The starting design was an antibody Fv directed at a DUF4387 domain-containing protein from Thermoprotei. It sat with its CDR-H3 loop along an exposed strand of the target and CDR-H2 against a neighbouring helix. All the structures and binding outcomes here were computed, and none was measured.

Target sequence: MVKLYEVARVIRTKNAGPFKLTIDIFLNDVNSYMKLKSKLSKELIAKLYNIREELIEGIYFVDSVLGVKITIIKDVPSDDLRCTDVYGAQQHGPLIDLELD

Starting Fv: VH: QVQLVQSGGGLVQPGGSLRVSCAASGFTFTDYYMDWVRQAPGKGFEWVGRSRAKFADYTTEYAASVRGRFTISRHTSEDLLYLELNTVKTEDTAVYFCARVYPGTGGELRFTSPNDIWGQGTMVTVSS VL: DIQMTQSPSSVSASVGDRVIITCRASQGINNLLAWYQQKPGRAPRLLIYDASTLQSGVPSRFSGRGSGTEFTLTINSLQPEDFATYYCQQYFSSRVTFGGGTKVEIK

The two are predicted to dock like this:
């Protein structure tokens, strides 16, 4: 049982304008990256974040840097509260413990 | 003010055991990864091991040279980090430092990162 | 493990000199490299991280460059308090490793 925090270097979250959240994940090695790539889906991310699947705009894999970008469309009321968030907020919390089998 | 204050250390015979301690203050101890790093007399640094933070259930990782012999643990209510050295060898003679792992800034959480705060060091001498 | 090689092992310099210290990694480590200063009998002090980002409170005469496998620490206009030993550290891997050190001595 391998957790994402054991095989990632960093998780980075960023507001992309007022209505989008981006999440970048960079993996330590190719094997862990391929496991994450095979496991991630919009359905999984929606479950982890407790949001509708249609709010997951996309999941983009960048093999050359062993990176994944996830773009989430924000709901208006709850997303406004996140706009005042300082870096270090818990927006990456749902992903930290993701199991990679 | 953020600081790490170490205690323990001293002389131990080969095959013996010793515990060194590190007291944290001025920051939320449970939120940070913590390293042990050693420096043999007149030499550079060798990473010994790591205790992860509360979100990772304080799981540990060790250098190959000490795995199975050394144990890193925390007393979280007292903000204490421990290194237990067991079955020590003469090559374990070094100054042992505890060091805080820099977690990143805003929106970023690093799982591999440099050490931004260091304790003053504790000498451990393994000699018969 | 990733091997870190520093050069030179020592350098003799005068106050006001420019000092350049080199660190080389056995494999690519992106920009995941830090520089530390250590004076005798003391703990190291973080100077630079991510190859070129200056730690808070560190004088601007210190600068870092590099990416991949080759990195440099530059001290512009050496000051009396800069005589110390300098170490690089990679954290591309969770099993972090350090260079062997470069001692900067008064000429």
């Amino acid at each position: 049982m391998v957790k994402l925090y054991e095989v990632a270097r960093v998780i980075r979250t960023k507001n992309a304008g007022p209505f989008k959240l981006t999440i970048d994940i960079f993996l330590n090695d190719v094997n862990s990256y391929m496991k994450l790539k095979s496991k991630l889906s919009k359905e999984l991310i929606a479950k982890l974040y407790n949001i509708r699947e249609e709010l997951i705009e996309g999941i983009y894999f960048v093999d050359s840097v062993l990176g994944v970008k996830i773009t989430i469309i924000k709901d208006v009321p709850s997303d406004d509260l996140r706009c005042t968030d300082v870096y270090g907020a818990q927006q990456h919390g749902p992903l930290i413990d993701l199991e990679l089998d | 003010q953020v600081q790490l204050v170490q205690s323990g250390g001293g002389l131990v015979q080969p095959g013996g055991s010793l515990r060194v301690s590190c007291a944290a203050s001025g920051f939320t101890f449970t939120d940070y990864y913590m390293d042990w790093v050693r420096q043999a007399p007149g030499k550079g640094f060798e990473w010994v091991g790591r205790s992860r933070a509360k979100f990772a259930d304080y799981t540990t990782e060790y250098a190959a040279s000490v795995r199975g012999r050394f144990t890193i643990s925390r007393h979280t209510s007292e903000d204490l980090l421990y290194l237990e050295l067991n079955t020590v060898k003469t090559e374990d003679t070094a100054v042992y430092f505890c060091a805080r792992v820099y977690p990143g800034t805003g929106g970023e959480l690093r799982f591999t990162s440099p050490n931004d705060i260091w304790g003053q060091g504790t000498m451990v001498t393994v000699s018969s | 493990d990733i091997q870190m090689t520093q050069s030179p092992s020592s350098v003799s310099a005068s106050v006001g000199d420019r000092v350049i210290i080199t660190c080389r990694a056995s494999q690519g480590i992106n920009n995941l490299l830090a520089w530390y200063q250590q004076k005798p009998g003391r703990a190291p002090r973080l100077l630079i991280y991510d190859a070129s980002t200056l730690q808070s409170g560190v004088p601007s005469r210190f600068s870092g460059r590099g990416s991949g496998t080759e990195f440099t620490l530059t001290i512009n206009s050496l000051q009396p308090e800069d005589f110390a030993t300098y170490y690089c550290q990679q954290y591309f891997s969770s099993r972090v490793t350090f260079g062997g050190g470069t001692k900067v001595e008064i000429k």

Numbering is sequential along each chain, with no antibody scheme applied. HC and LC mark the binder's heavy and light chains, and residues without either label are the target's.

In CDR-H3, HC Gly107, HC Leu109 and HC Phe111 made backbone-to-backbone hydrogen bonds with Thr13, Ile11 and Arg9 respectively, much like an extra strand joining a sheet. HC Glu108 lay against Val10 and formed a salt bridge with Arg12. HC Leu109 reached the helical residues His92 and Ile96, while HC Phe111 covered Tyr5 and the stretch from Ala8 to Ile11. From CDR-H2, HC Arg52, HC Phe55 and HC Ala56 gathered around Tyr5, with HC Phe55 also touching Ile96. LC Phe92 rested on Arg9. Each mutant was built on, and compared with, the best design up to that point, which I'll call the parent.

After HC p.Pro114Tyr, the binder was predicted to hold the target more tightly than the starting design, and this mutant became the parent. Neither residue at this CDR-H3 position kept steady contact with the target, and HC Leu109 actually lost its packing against Ile96, so the contacts don't explain the gain. Removing proline's backbone restraint may have let the loop settle differently.

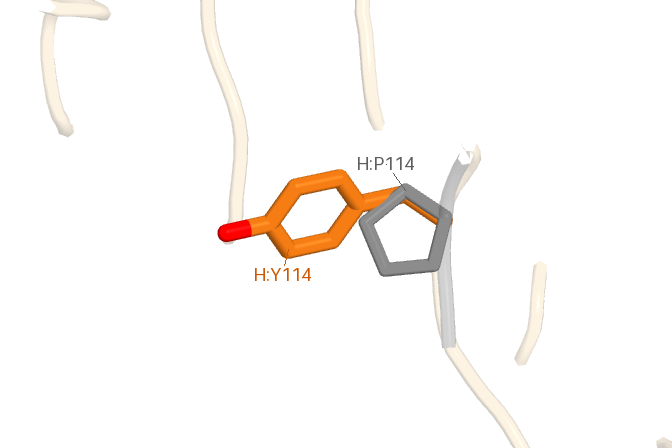
HC p.Pro114Tyr, with the old side chain in gray and the new one in orange; target residues, blue in these close-ups, are too distant to be drawn here. Only one of the repeated predictions is pictured each time, with dashes for its possible hydrogen bonds; the description keeps to bonds found in a majority of the models.

With HC p.Lys54Asn + p.Gly107Leu + p.Leu109Gly, the target was expected to be held far more weakly, and the parent stayed. HC Lys54 in CDR-H2 had only grazed Tyr87, but HC Gly107 and HC Leu109 had paired with the target strand, the leucine also leaning on His92. The mutant had no reliable docked structure. Disturbing the pairing segment is a plausible cause, though the three mutations can't be separated here.

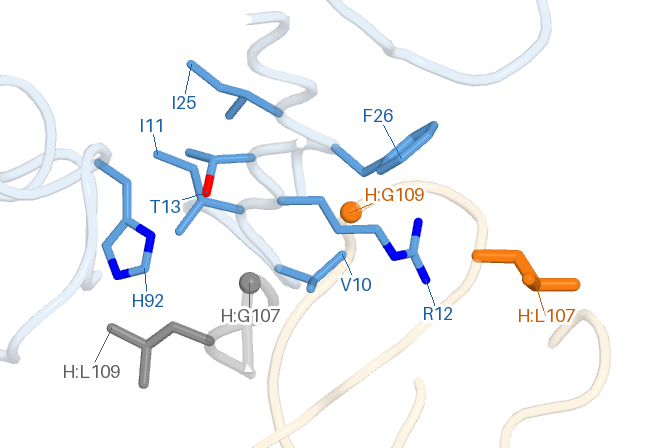
HC p.Gly107Leu + p.Leu109Gly superposed on the parent's pose, near target residues including Val10, Ile11, Arg12, Thr13 and His92.

In this binder, HC p.Gly106Leu sharply reduced predicted binding and was dropped. The glycine, just ahead of the pairing segment, had barely reached Gln90, yet with leucine there the complex could not be modelled with confidence. I'd infer that this bend of CDR-H3 had too little room for a bulky side chain.

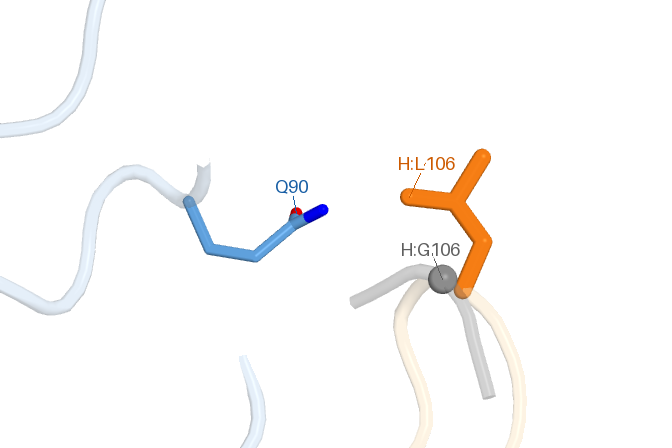
HC p.Gly106Leu superposed on the parent's pose, with target Gln90.

After LC p.Asn30Ile, the modelled grip was about as tight as the parent's, so the parent was kept. Both residues at this CDR-L1 position merely brushed Arg9, apparently too lightly for a switch from polar to hydrophobic to matter.

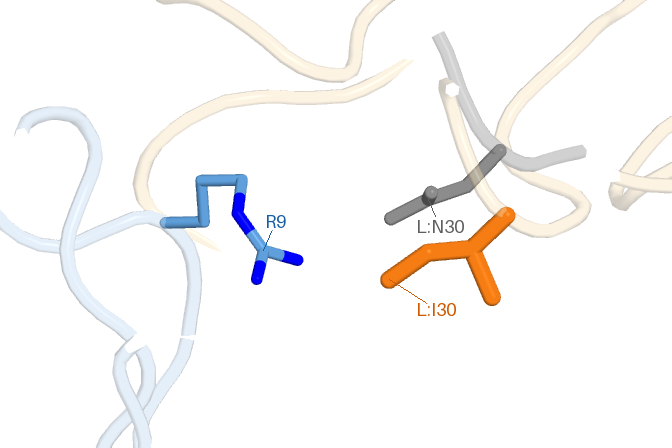
LC p.Asn30Ile beside target Arg9.

With HC p.Thr112Ile + LC p.Leu32Lys + LC p.Arg95Ser adopted, the target was predicted to be held more tightly, and all three were carried forward. HC Ile112 in CDR-H3 kept the threonine's backbone hydrogen bond with Arg9 and added packing against that residue, whose long aliphatic stem suits a hydrophobic neighbour. LC Leu32 in CDR-L1 had skimmed Arg9, whereas the lysine put a positive charge near Arg12, normally a liability. LC position 95 in CDR-L3 had no lasting contact either way. The isoleucine offers the simplest explanation, but it was never tested alone.

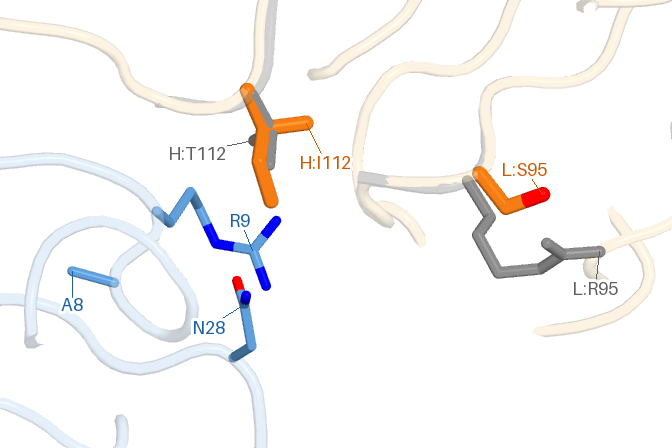
HC p.Thr112Ile + LC p.Arg95Ser, with target Ala8, Arg9 and Asn28.

HC p.Tyr33Ile + p.Ala56Gln + p.Leu109Thr greatly reduced computed binding, and none of them was kept. In the parent, HC Tyr33 of CDR-H1 lightly touched Tyr5, HC Ala56 sat against it, and HC Leu109 packed against Tyr87 and His92. No dependable pose emerged for the mutant. Glutamine may have crowded Tyr5, or threonine may have been too short and polar to replace leucine.

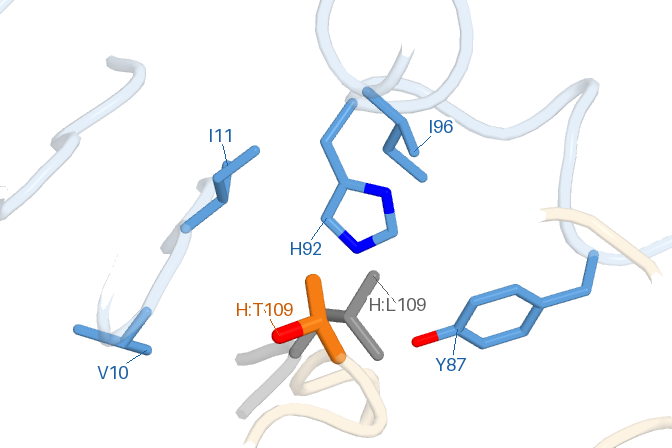
HC p.Leu109Thr superposed on the parent's pose, with target Val10, Ile11, Tyr87, His92 and Ile96.

After HC p.Gly107Asp, the binder was modelled as holding on more loosely than the parent, which stayed in place. The backbone pairing with Thr13 survived, but a further hydrogen bond that the glycine had made to that residue was gone. Aspartate probably restricted the backbone and brought in a charge without gaining a partner for it.

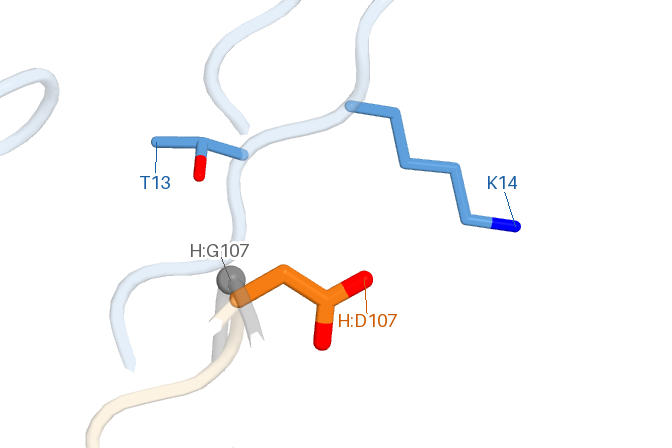
HC p.Gly107Asp beside target Thr13 and Lys14.

Were LC p.Tyr91Asn adopted, the prediction was a much weaker hold, so it was rejected. This CDR-L3 tyrosine made only glancing contact with Arg9, yet the mutant could not be placed confidently on the target. So small a contact doesn't account for that. The ring may instead have supported CDR-H3 from within the Fv.

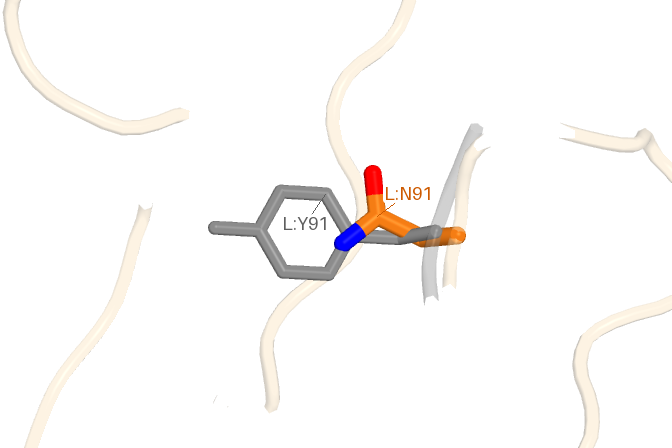
LC p.Tyr91Asn superposed on the parent's pose, with no target residue near enough to draw.

On its own, HC p.Leu109Gly cut predicted binding drastically and was discarded. The leucine had bonded to the Ile11 backbone and packed against Tyr87 and His92, and with glycine no convincing pose remained. Glycine can make the same backbone bonds, so the likely losses were hydrophobic bulk and the stiffness that kept the segment strand-like. This mutation could have been enough to sink the earlier triple mutant that contained it.

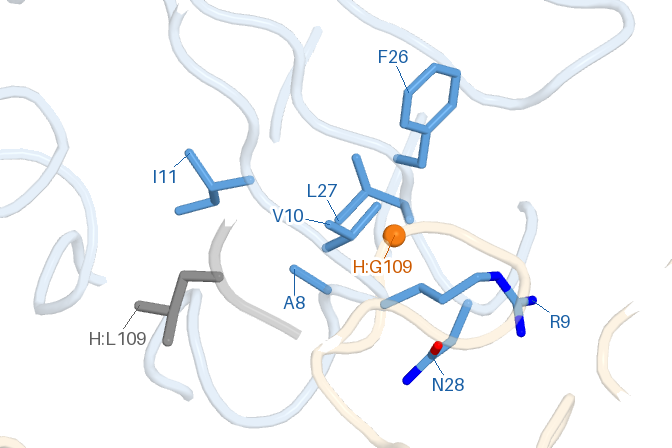
HC p.Leu109Gly superposed on the parent's pose, with target residues including Ala8, Arg9, Val10 and Ile11.

After HC p.Pro103Lys, the binder was expected to grip more tightly, and this became the new parent. Neither proline nor lysine engaged the target steadily, leaving the gain unexplained by direct contacts. As with HC position 114, replacing a CDR-H3 proline may have acted through the loop's shape.

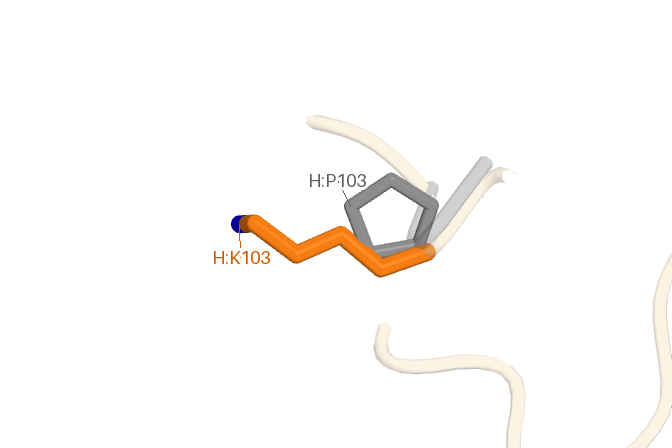
HC p.Pro103Lys, with no target residue near enough to draw.

With HC p.Gly106Asp + p.Arg110Tyr + p.Ile112Ser, the computed hold on the target was weaker, and the parent stood. The aspartate lost the glycine's faint contact with Ala89. The tyrosine packed against Val10, where the arginine had only brushed Arg9 and Val10, but HC Glu108 lost its own packing on Val10. The serine hardly reached Arg9, whereas the isoleucine had rested on both Arg9 and Asn28. That fits a need for hydrophobic bulk at HC position 112, without proving it.

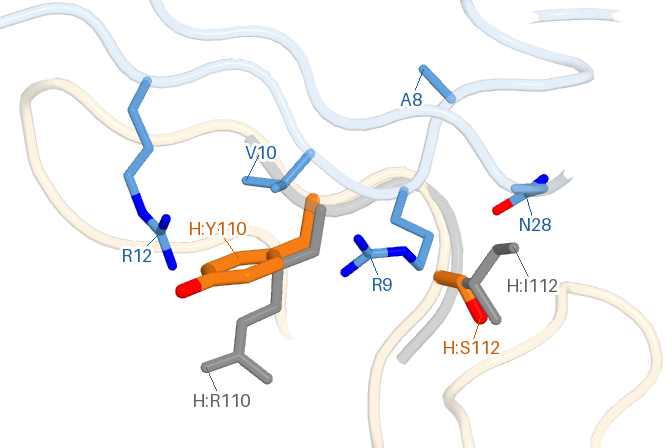
HC p.Arg110Tyr + p.Ile112Ser, with target Ala8, Arg9, Val10, Arg12 and Asn28.

LC p.Phe92Trp left predicted binding essentially unaltered and was not kept. Tryptophan preserved both the packing against Arg9 and the backbone hydrogen bond to it. Aromatic faces suit arginine, and the smaller ring evidently did that job already.

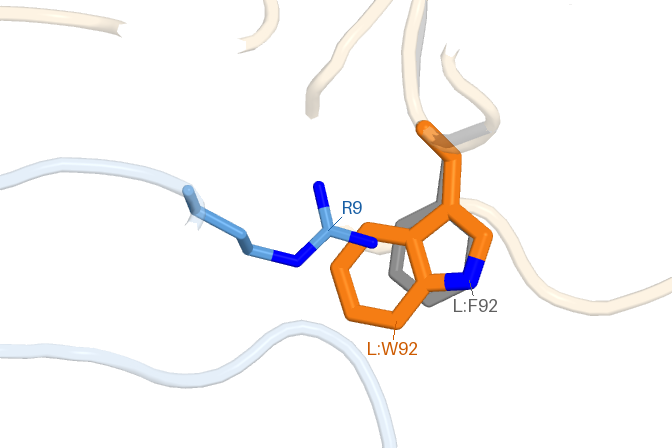
LC p.Phe92Trp beside target Arg9.

After HC p.Arg52Ser, the modelled hold was looser than the parent's, and the arginine was retained. It had lain against Tyr5, while serine made no steady contact, presumably being too short to reach the ring. LC Lys32 also ended up near the like charge of Arg9, which may have added to the cost.

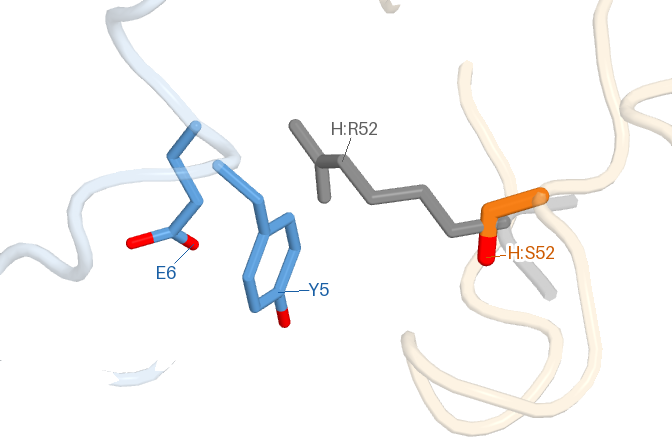
HC p.Arg52Ser, with target Tyr5 and Glu6.

With HC p.Gly106Ala, the target was predicted to be held about equally tightly, so the parent remained. Alanine grazed Ala89 just as glycine had, and HC Phe111 picked up a contact with Ile96 to no clear benefit. Taken with the leucine mutant, this suggests that the position needed a small residue, though not necessarily glycine.

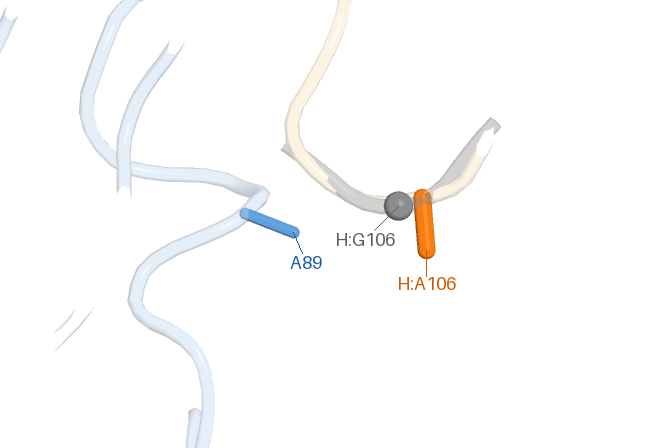
HC p.Gly106Ala beside target Ala89.

In this binder, LC p.Tyr91His severely reduced expected binding and was set aside. Like asparagine, histidine gave no trustworthy pose, despite the tyrosine's marginal contact with Arg9. A smaller, more polar ring was not enough, which again points to a structural role for the tyrosine.

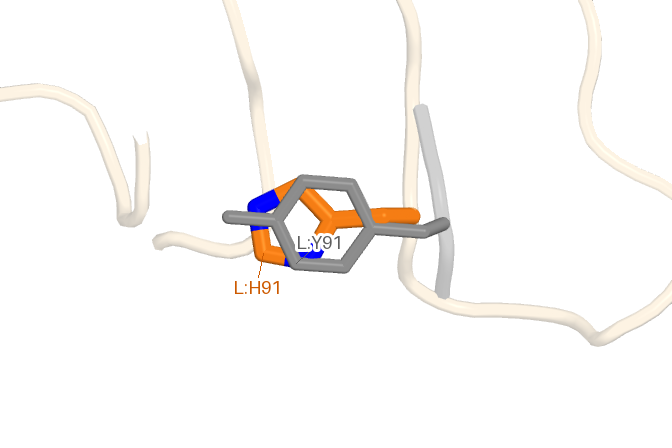
LC p.Tyr91His superposed on the parent's pose, with no target residue near enough to draw.

After HC p.Ala56Gly, the binder was computed to hold on more loosely, and alanine stayed. Glycine traded the methyl group's packing on Tyr5 for a backbone hydrogen bond to it, and neighbouring HC Phe55 lost its contact with Tyr5 too. The new bond apparently didn't make up for the lost nonpolar cover.

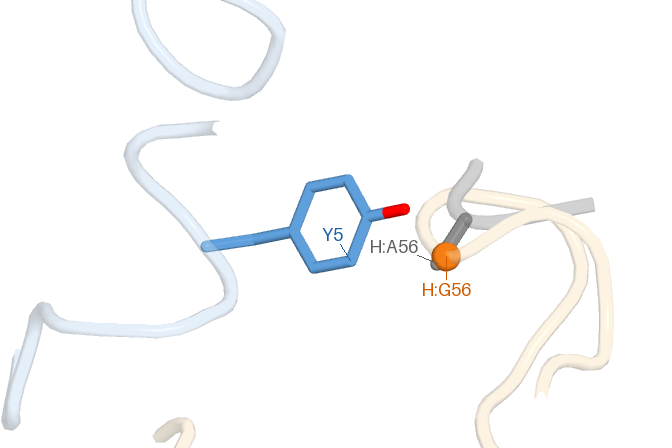
HC p.Ala56Gly beside target Tyr5.

Had HC p.Leu109Phe been adopted, the predicted hold would have been much the same, so leucine was kept. Phenylalanine preserved the backbone bond with Ile11 but not the leucine's packing against His92 and Ile96, while HC Phe111 gained contact with Ile96. Set beside the glycine result, this suggests that a sizeable hydrophobic residue mattered more than those particular contacts.

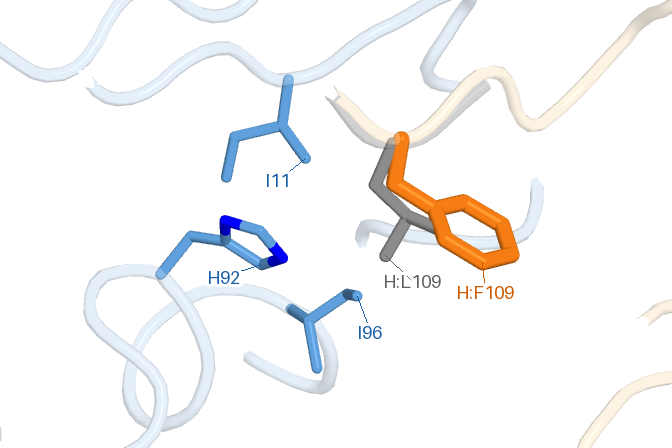
HC p.Leu109Phe, with target Ile11, His92 and Ile96.

HC p.Phe55Val + HC p.Gly107Gln + LC p.Lys32Glu lowered predicted binding by a wide margin and was not carried forward. Valine still touched Ile96 but no longer reached Tyr5, and glutamine kept the backbone bond with Thr13. The glutamate formed a salt bridge with Arg9, which the lysine had barely met, while HC Ile112 lost contact with Asn28. Uncovering Tyr5 and replacing the glycine are both plausible causes. Whatever the salt bridge contributed, it did not rescue the combination.

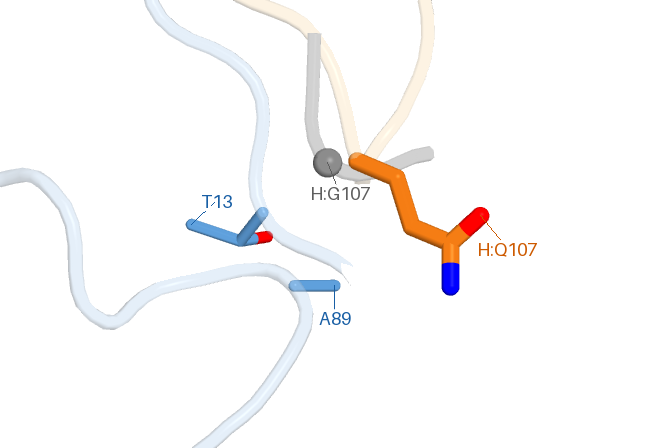
HC p.Gly107Gln, with target Thr13 and Ala89.

The best design overall was therefore the parent carrying HC p.Pro103Lys + p.Thr112Ile + p.Pro114Tyr and LC p.Leu32Lys + p.Arg95Ser. It was predicted to bind far better than the start, with a confidently modelled interface.

Final Fv: VH: QVQLVQSGGGLVQPGGSLRVSCAASGFTFTDYYMDWVRQAPGKGFEWVGRSRAKFADYTTEYAASVRGRFTISRHTSEDLLYLELNTVKTEDTAVYFCARVYKGTGGELRFISYNDIWGQGTMVTVSS VL: DIQMTQSPSSVSASVGDRVIITCRASQGINNKLAWYQQKPGRAPRLLIYDASTLQSGVPSRFSGRGSGTEFTLTINSLQPEDFATYYCQQYFSSSVTFGGGTKVEIK

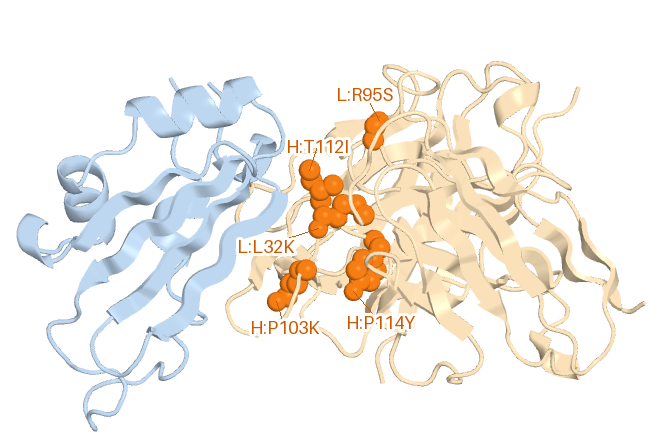
The whole final complex, with the target in pale blue, the binder in pale orange and the side chains that differ from the start as orange spheres.

For this target, the predictions favored a CDR-H3 paired backbone to backbone with the strand from Arg9 to Thr13. That meant a small residue at HC 106, glycine at HC 107, and leucine or phenylalanine at HC 109. HC Glu108 against Arg12 and HC Phe111 across the strand and Tyr5 were central contacts, though neither was varied. Around Tyr5, the favored set was the long HC Arg52, aromatic HC Phe55 and compact HC Ala56. Arg9 was well served by an aromatic ring at LC 92 and, less certainly, by hydrophobic isoleucine at HC 112. Away from the contacts, the models preferred lysine and tyrosine to the prolines at HC 103 and HC 114. They argued against bulk at HC 106, aspartate at HC 107, glycine at HC 109, smaller side chains around Tyr5, and smaller polar replacements for LC Tyr91, however little it appeared to touch the target.